# A minibinder against fungal acireductone dioxygenase

The target was acireductone dioxygenase from fungi.

Target sequence: MVFYYFKNDGSGPTGENNSGIEVSVDELAKLGVIYGHMDLDEVDKVAVKRNYKNRDTVSISTETPNLDSLLSKFFEEHMHEDEEIRYVTNGEGYFDVRDNDNRWIRCRVGPKDLLILPANIWHRFTLTSTKSIKAVRLFQDEPKWVAIPRV

Starting binder sequence: GFQELLDRILALDESSSREELLEAYRELQDEFRRAARSPETFAALSDEELNNFRAAYRRMAEMLAHFLGEEAGIMAIFIGYNFTQQVEEERQ

Folding the sequences together gives this model.
Amino acid sequence: MVFYYFKNDGSGPTGENNSGIEVSVDELAKLGVIYGHMDLDEVDKVAVKRNYKNRDTVSISTETPNLDSLLSKFFEEHMHEDEEIRYVTNGEGYFDVRDNDNRWIRCRVGPKDLLILPANIWHRFTLTSTKSIKAVRLFQDEPKWVAIPRV
Amino acid sequence: GFQELLDRILALDESSSREELLEAYRELQDEFRRAARSPETFAALSDEELNNFRAAYRRMAEMLAHFLGEEAGIMAIFIGYNFTQQVEEERQ
Repeated sequence: MVFYYFKNDGSGPTGENNSGIEVSVDELAKLGVIYGHMDLDEVDKVAVKRNYKNRDTVSISTETPNLDSLLSKFFEEHMHEDEEIRYVTNGEGYFDVRDNDNRWIRCRVGPKDLLILPANIWHRFTLTSTKSIKAVRLFQDEPKWVAIPRV
Repeated sequence: GFQELLDRILALDESSSREELLEAYRELQDEFRRAARSPETFAALSDEELNNFRAAYRRMAEMLAHFLGEEAGIMAIFIGYNFTQQVEEERQ
């Protein structure tokens, strides 16, 4: 797993876009971002300790229906009121998070990486050029499968 | 039950009310939440039942796109697709 400040290098969202300025795990922790590298059995222990009650599995690949539209949506800057917990089982992806100076930090995740984003942090997601990821999502409450308002 | 819900969704069209759509959508969301907690329960679905489910979530996505906009339909397709992939993996 590698963390660095994002710099648009013209290669597009799925390119490395690496400024050459690394970010440490300790700097991420000051933003409330937690990183771990572990086996799934260890993730189960984290889930118990942090009271993650539900989980599911998500796969994104070139076979995913409406992939380009989904990636465009995921790459829009957004935030959640709940923690965002992702454990990568296969493939790789980029999670970008805003620091306290409103700069993007790019987190490259791969197999066995656990990433926990705190509530209300601005973030976005995209794939790497390999265009494939499989992840376990964990939730503190019931999964909200809602991109659609309830009324 | 579950198959009754799928039949109601498959019967939706542009003349259906917004209230009918939202009620069916809420019930479908409840089924997805139940499946996320107990995916092995749905692993016993037959190929025919899975195909019926696929047809229903596609119809739901069409109706959501019609009434609430294209993004709503795209997200419904994505959610349904991932659910069926998870169920297929559990059946293996």

All structures and effects on binding described here came from computation, and none was measured.

The first variant combined H66→Y in the binder's helix 4 with Q86→N in helix 5. H66 had no lasting contact with the target, and Q86 only grazed target T57. The pair made a better predicted binder, and both swaps were kept. Y66 stayed out of contact, while N86 formed a hydrogen bond to the backbone of T57. The shorter side chain may have placed its amide better against this target strand, although neither swap was tested alone.

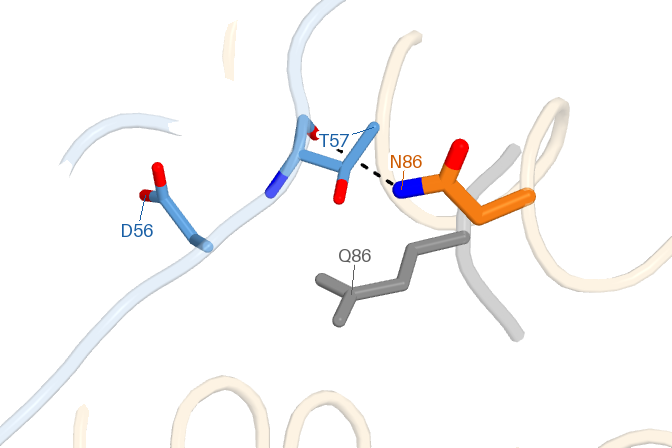
Binder Q86→N beside target D56 and T57, with the old side chain in gray, the new one in orange and target residues in blue. These views use one predicted model apiece and draw its polar contacts as dashes; the text follows the consensus of the predictions, so the two can differ.

Next came R37→L in helix 2 and I79→L in helix 5. In the best design so far, binder R37 lightly touched target N54, and I79 rested against target W145. The modelled interaction got weaker, and the swaps were dropped. L37 packed against N54, but L79 left W145 and only brushed target R137. Binder I74 also lost target L70, and binder E71 came near the similarly charged target E76. Leucine's different branching may have fitted the tryptophan less well, though losing the arginine could also have mattered.

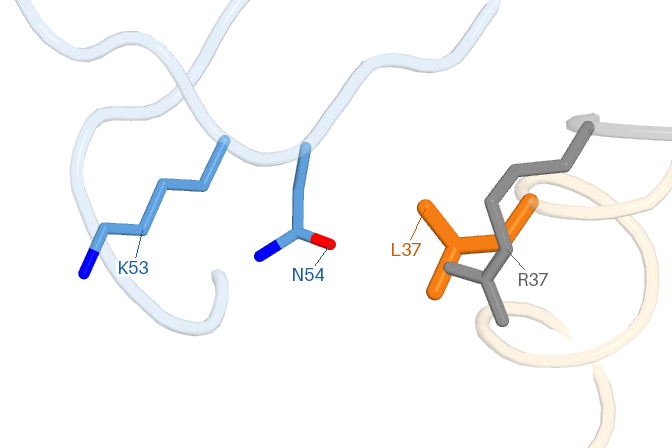
Binder R37→L with target K53 and N54.

Y81→L replaced a helix 5 tyrosine that lay against target T64 and P65 and hydrogen-bonded to the backbone of target E63. This variant was a far poorer predicted binder and was discarded. It could not be placed reliably on the target, so there were no new contacts to read. Leucine has neither a flat ring to lay against proline nor a hydroxyl, and it probably could not hold this target loop as tyrosine had.

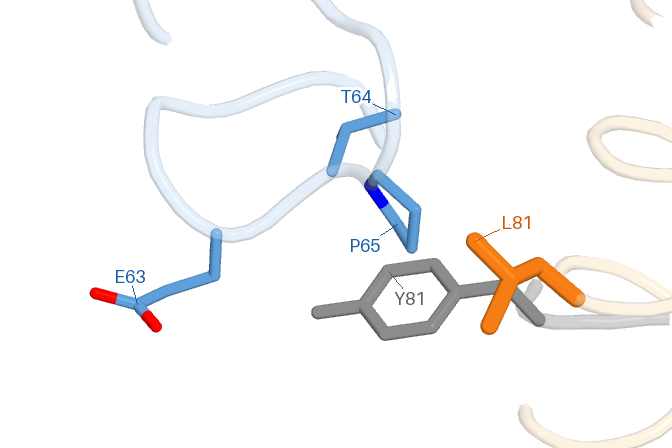
Binder Y81→L with target E63, T64 and P65.

In helix 2, Q29→E changed a residue that packed against target W145. The variant outperformed the best design so far in silico and took its place. E29 kept the contact with W145, and binder Y25 gained a hydrogen bond to the backbone of target V146. Glutamate is nearly the same shape as glutamine, which would explain the preserved packing. Its charge may have suited the nearby target K144, although no salt bridge appeared.

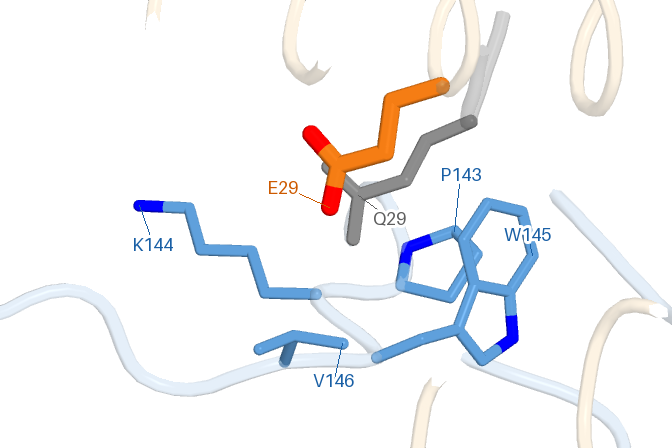
Binder Q29→E with target P143, K144, W145 and V146.

E71→Q and N82→K were made together in helix 5. Binder E71 had packed against target K73 and formed a salt bridge with it, while N82 had touched target V58 and hydrogen-bonded to the backbone of target S59. The swaps were expected to reduce affinity greatly and were not kept. No dependable bound arrangement emerged. One swap removed the charge that paired with K73, and the other put a long, positive side chain where a compact amide had met the strand. Either or both could have caused the loss.

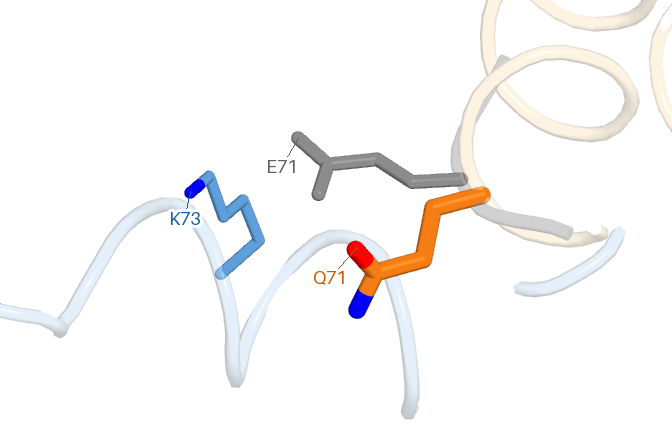
Binder E71→Q with target K73, the variant laid onto the earlier design's pose.

Another variant paired E40→A in helix 3 with Q85→L in helix 5. Neither original residue touched the target consistently. The modelled interaction got stronger, and both swaps were carried forward. A40 made no regular contact, L85 just reached target S59, and the hydrogen bond from binder Y81 to the target E63 backbone, which came and went between models, was present again. Alanine and leucine both favor helices and may have steadied the binder, but their contributions could not be separated.

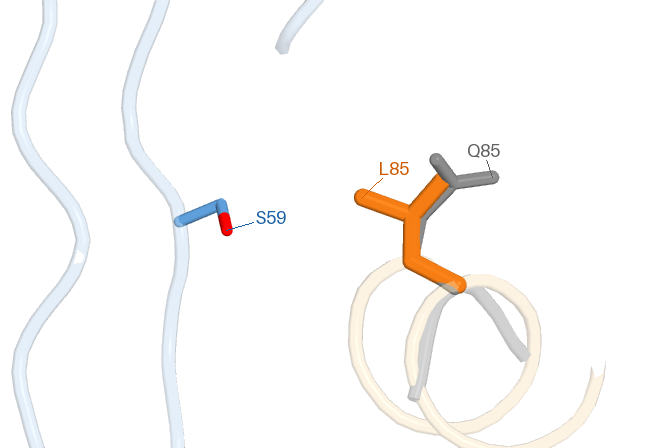
Binder Q85→L with target S59.

N86→L exchanged the binder asparagine that hydrogen-bonded to the backbone of target T57. The result was a poorer predicted binder, so N86 stayed. L86 had no persistent contact with the target. A leucine side chain cannot form hydrogen bonds, and the original glutamine had scarcely touched T57, so the position seemed to call for both a polar group and a suitable length.

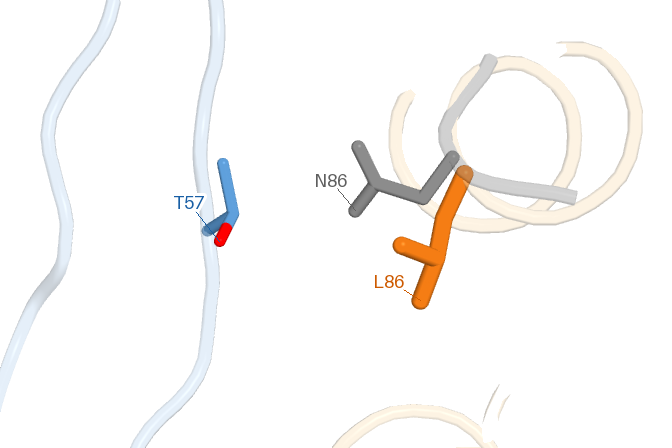
Binder N86→L with target T57.

A56→G altered a position in the binder's helix 4 that had no regular target contact. It underperformed in silico, and alanine was retained. G56 was also out of contact, but binder M75 gained packing against target F74 and binder L68 lost target I148. Glycine tends to loosen helices, so the cost may have come indirectly, through a less stable scaffold.

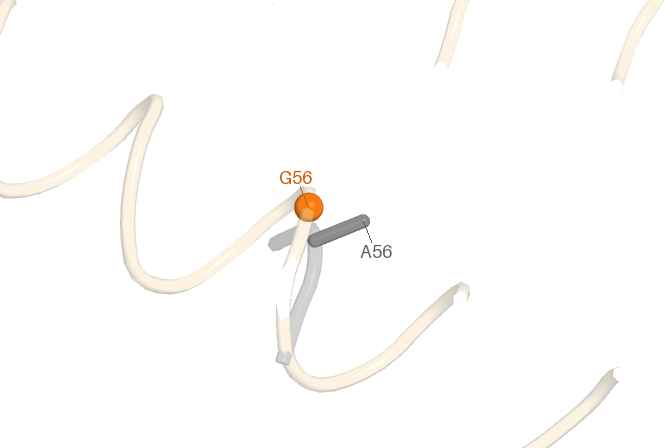
Binder A56→G, with no target residue close enough to be drawn.

R33→N shortened a helix 2 residue that lay against target E142, P143 and W145. The arginine also formed a salt bridge with E142, hydrogen-bonded to the P143 backbone and sat near the positive target K144. Predicted binding was about the same, and the swap was not adopted. N33 kept the packing and hydrogen bond at P143 and made hydrogen bonds to E142 and W145. Binder R37 took over the salt bridge to E142, while binder L64 lost target V146. The new polar contacts plausibly made up for those given up.

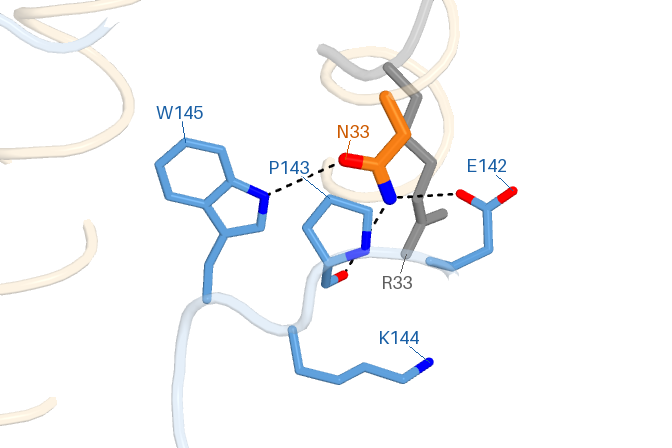
Binder R33→N with target E142, P143, K144 and W145.

Also in helix 2, Y25→L replaced a tyrosine that packed against target V146 and I148 and hydrogen-bonded to the V146 backbone. The modelled interaction was essentially unchanged in strength, and Y25 remained. L25 leaned on target W145 instead, binder A76 also reached W145, and binder R33 moved from W145 to target N54. Binder L22 and L68 both lost target I148. This largely hydrophobic stretch of the target appeared to accept more than one packing arrangement.

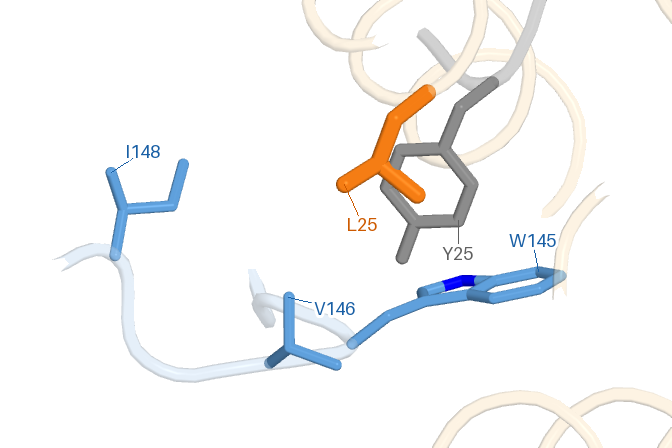
Binder Y25→L with target W145, V146 and I148.

The neighboring swap A24→L enlarged a helix 2 residue with no sustained target contact. It performed about equally in silico and was left out. L24 did not engage the target either, and no other contacts changed, which suggested that the added bulk lay outside the interface.

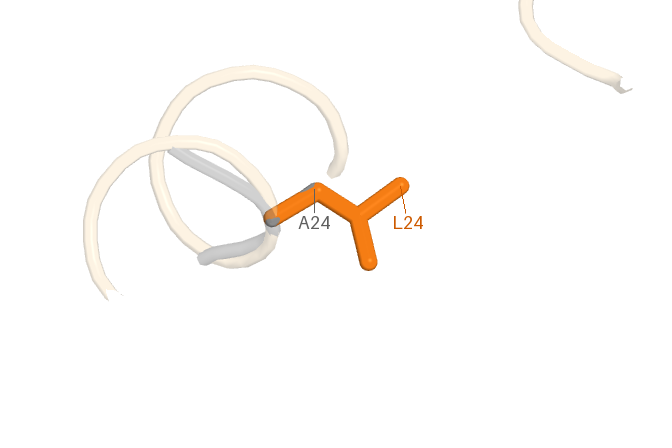
Binder A24→L, with no target residue near enough to show.

Y81→F removed only the hydroxyl from the binder tyrosine that rested on target T64 and P65 and bonded to the target E63 backbone. The modelled interaction got much weaker, and tyrosine was kept. F81 still packed against T64 and P65, but the hydrogen bond was gone. Elsewhere, binder R33 lost its bond to target P143, and binder L64 and L68 lost target V146 and I148. Binder M75 and N86 gained packing on target F74 and T57, and binder E71 approached the negative target E76. Taken with Y81→L, this suggested that hydrophobic packing was not enough here and that the hydroxyl helped to seat the whole binder.

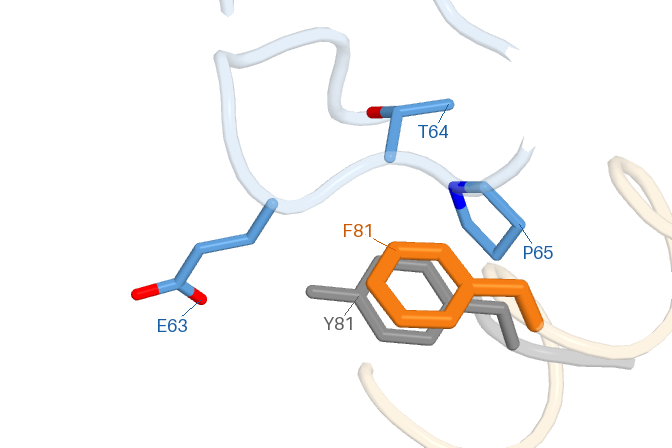
Binder Y81→F with target E63, T64 and P65.

R33→N was tried again, this time with E31→Q in the same helix. Binder E31 had no stable target contact, while R33 held target E142, P143 and W145 as before. Expected affinity hardly moved, and neither swap was taken forward. Q31 stayed out of contact, and N33 kept only the packing and backbone hydrogen bond at P143. Binder Y25 and L28 gained contacts with W145, while binder L64 and L68 lost target V146 and I148. Both asparagine variants preserved the hold on P143, so that may have mattered more in this design than the arginine's charge.

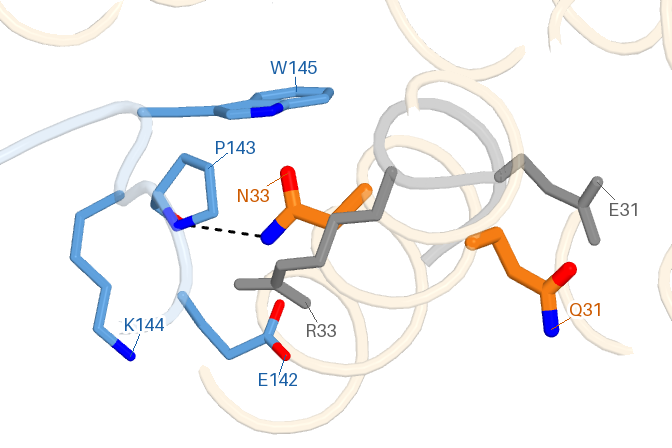
Binder R33→N and E31→Q with target E142, P143, K144 and W145.

R59→Q removed a positive charge from a helix 4 position that did not regularly touch the target. This gave a better predicted binder, which became the best design so far. Q59 made no direct contact, but the contacts of helix 2 shifted. Binder F32 moved from target W145 to target D56 and V58, binder Y25 stopped packing on target V146, and binder R33 stopped packing on target E142. Binder D30 came near E142, a pairing of like charges. The new seat for F32 may have helped, but the contacts did not explain how the swap brought it about.

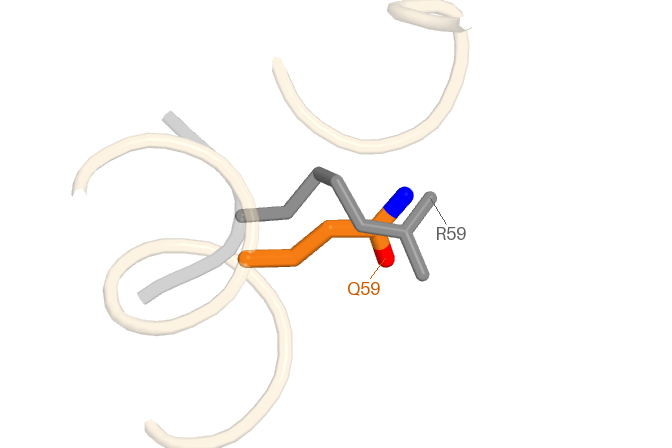
Binder R59→Q, with no target residue within drawing range.

E14→R reversed the charge of a binder loop residue that had no lasting target contact. The swap was expected to reduce affinity and was set aside. R14 did not engage the target, yet much of the preceding rearrangement was undone. Binder F32 left target D56 and V58 for W145, binder Y25 returned to target V146, and binder D30 drew away from target E142. This fitted the idea that F32 was better placed on the strand, though the link to the loop was unclear.

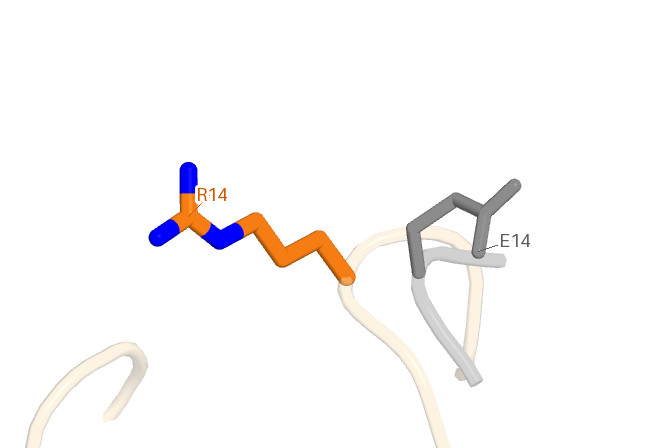
Binder E14→R, with the old binder laid onto the new pose and no target residue close enough to be drawn.

R34→E reversed a charge in helix 2, again at a residue without a consistent target contact. The variant underperformed by a wide margin in silico, and R34 was retained. E34 made no contact of its own, but binder F32 lost target D56 and V58, and binder R33 lost its packing on D56. Binder M75 and I79 gained packing on target F74 and W145. Another negative charge on a helix facing the acidic target D56 and E142 may have been repelled, although no direct clash was seen.

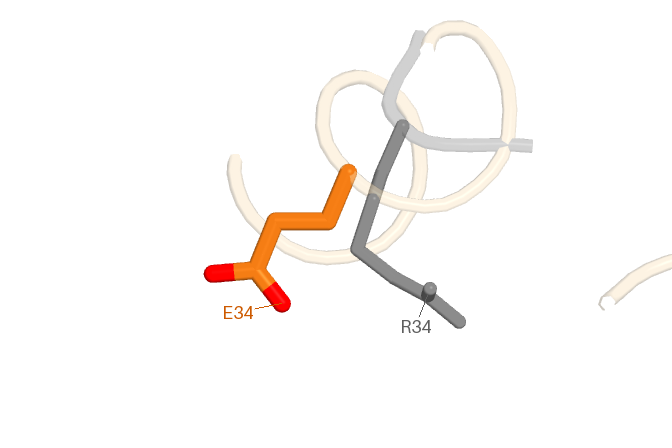
Binder R34→E, with no target residue near enough to appear.

The best design overall was the variant that added R59→Q, and it also carried Q29→E, E40→A, H66→Y, Q85→L and Q86→N. It was a far better predicted binder than the starting design, with a confidently modelled interface.

Final binder sequence: GFQELLDRILALDESSSREELLEAYRELEDEFRRAARSPATFAALSDEELNNFRAAYRQMAEMLAYFLGEEAGIMAIFIGYNFTLNVEEERQ

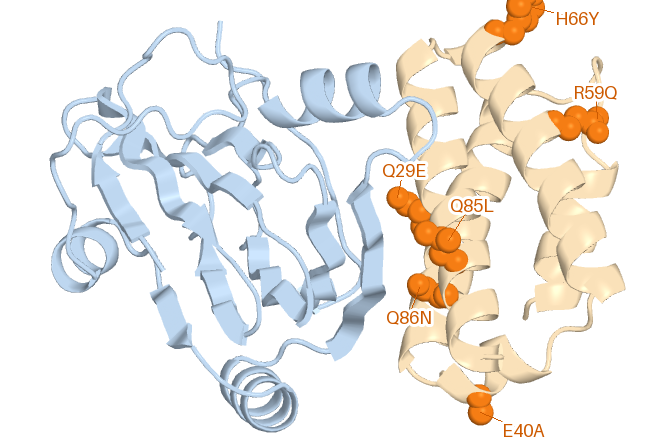
The whole final complex, with the target in pale blue, the binder in pale orange and side chains that differ from the start as orange spheres.

The predictions favored a binder whose helix 5 offered hydrogen bonds to the target's backbone. The clearest preferences were tyrosine at binder position 81, with its ring on target T64 and P65 and its hydroxyl at E63, and asparagine at 86 for target T57. A compact amide at 82 for target S59 and an acid at 71 for target K73 also looked worth keeping, though they were only changed together. Hydrophobic binder I74, I77 and F78 covered the surface around target V58, I60, P65 and L70, and binder E89 paired with target K134, but none of these was varied.

On helix 2, the predictions favored an acid at 29 and appeared to favor an aromatic F32 against target D56 and V58. Binder R33 ended in a salt bridge with target D56, although earlier designs had tolerated asparagine there and leucine at 25. The models disfavored losing the hydroxyl at binder position 81, leucine at 86, and the paired leucines at 37 and 79. Outside the direct interface, they preferred glutamine to arginine at binder position 59 and argued against glycine at 56, arginine at 14 and especially glutamate at 34.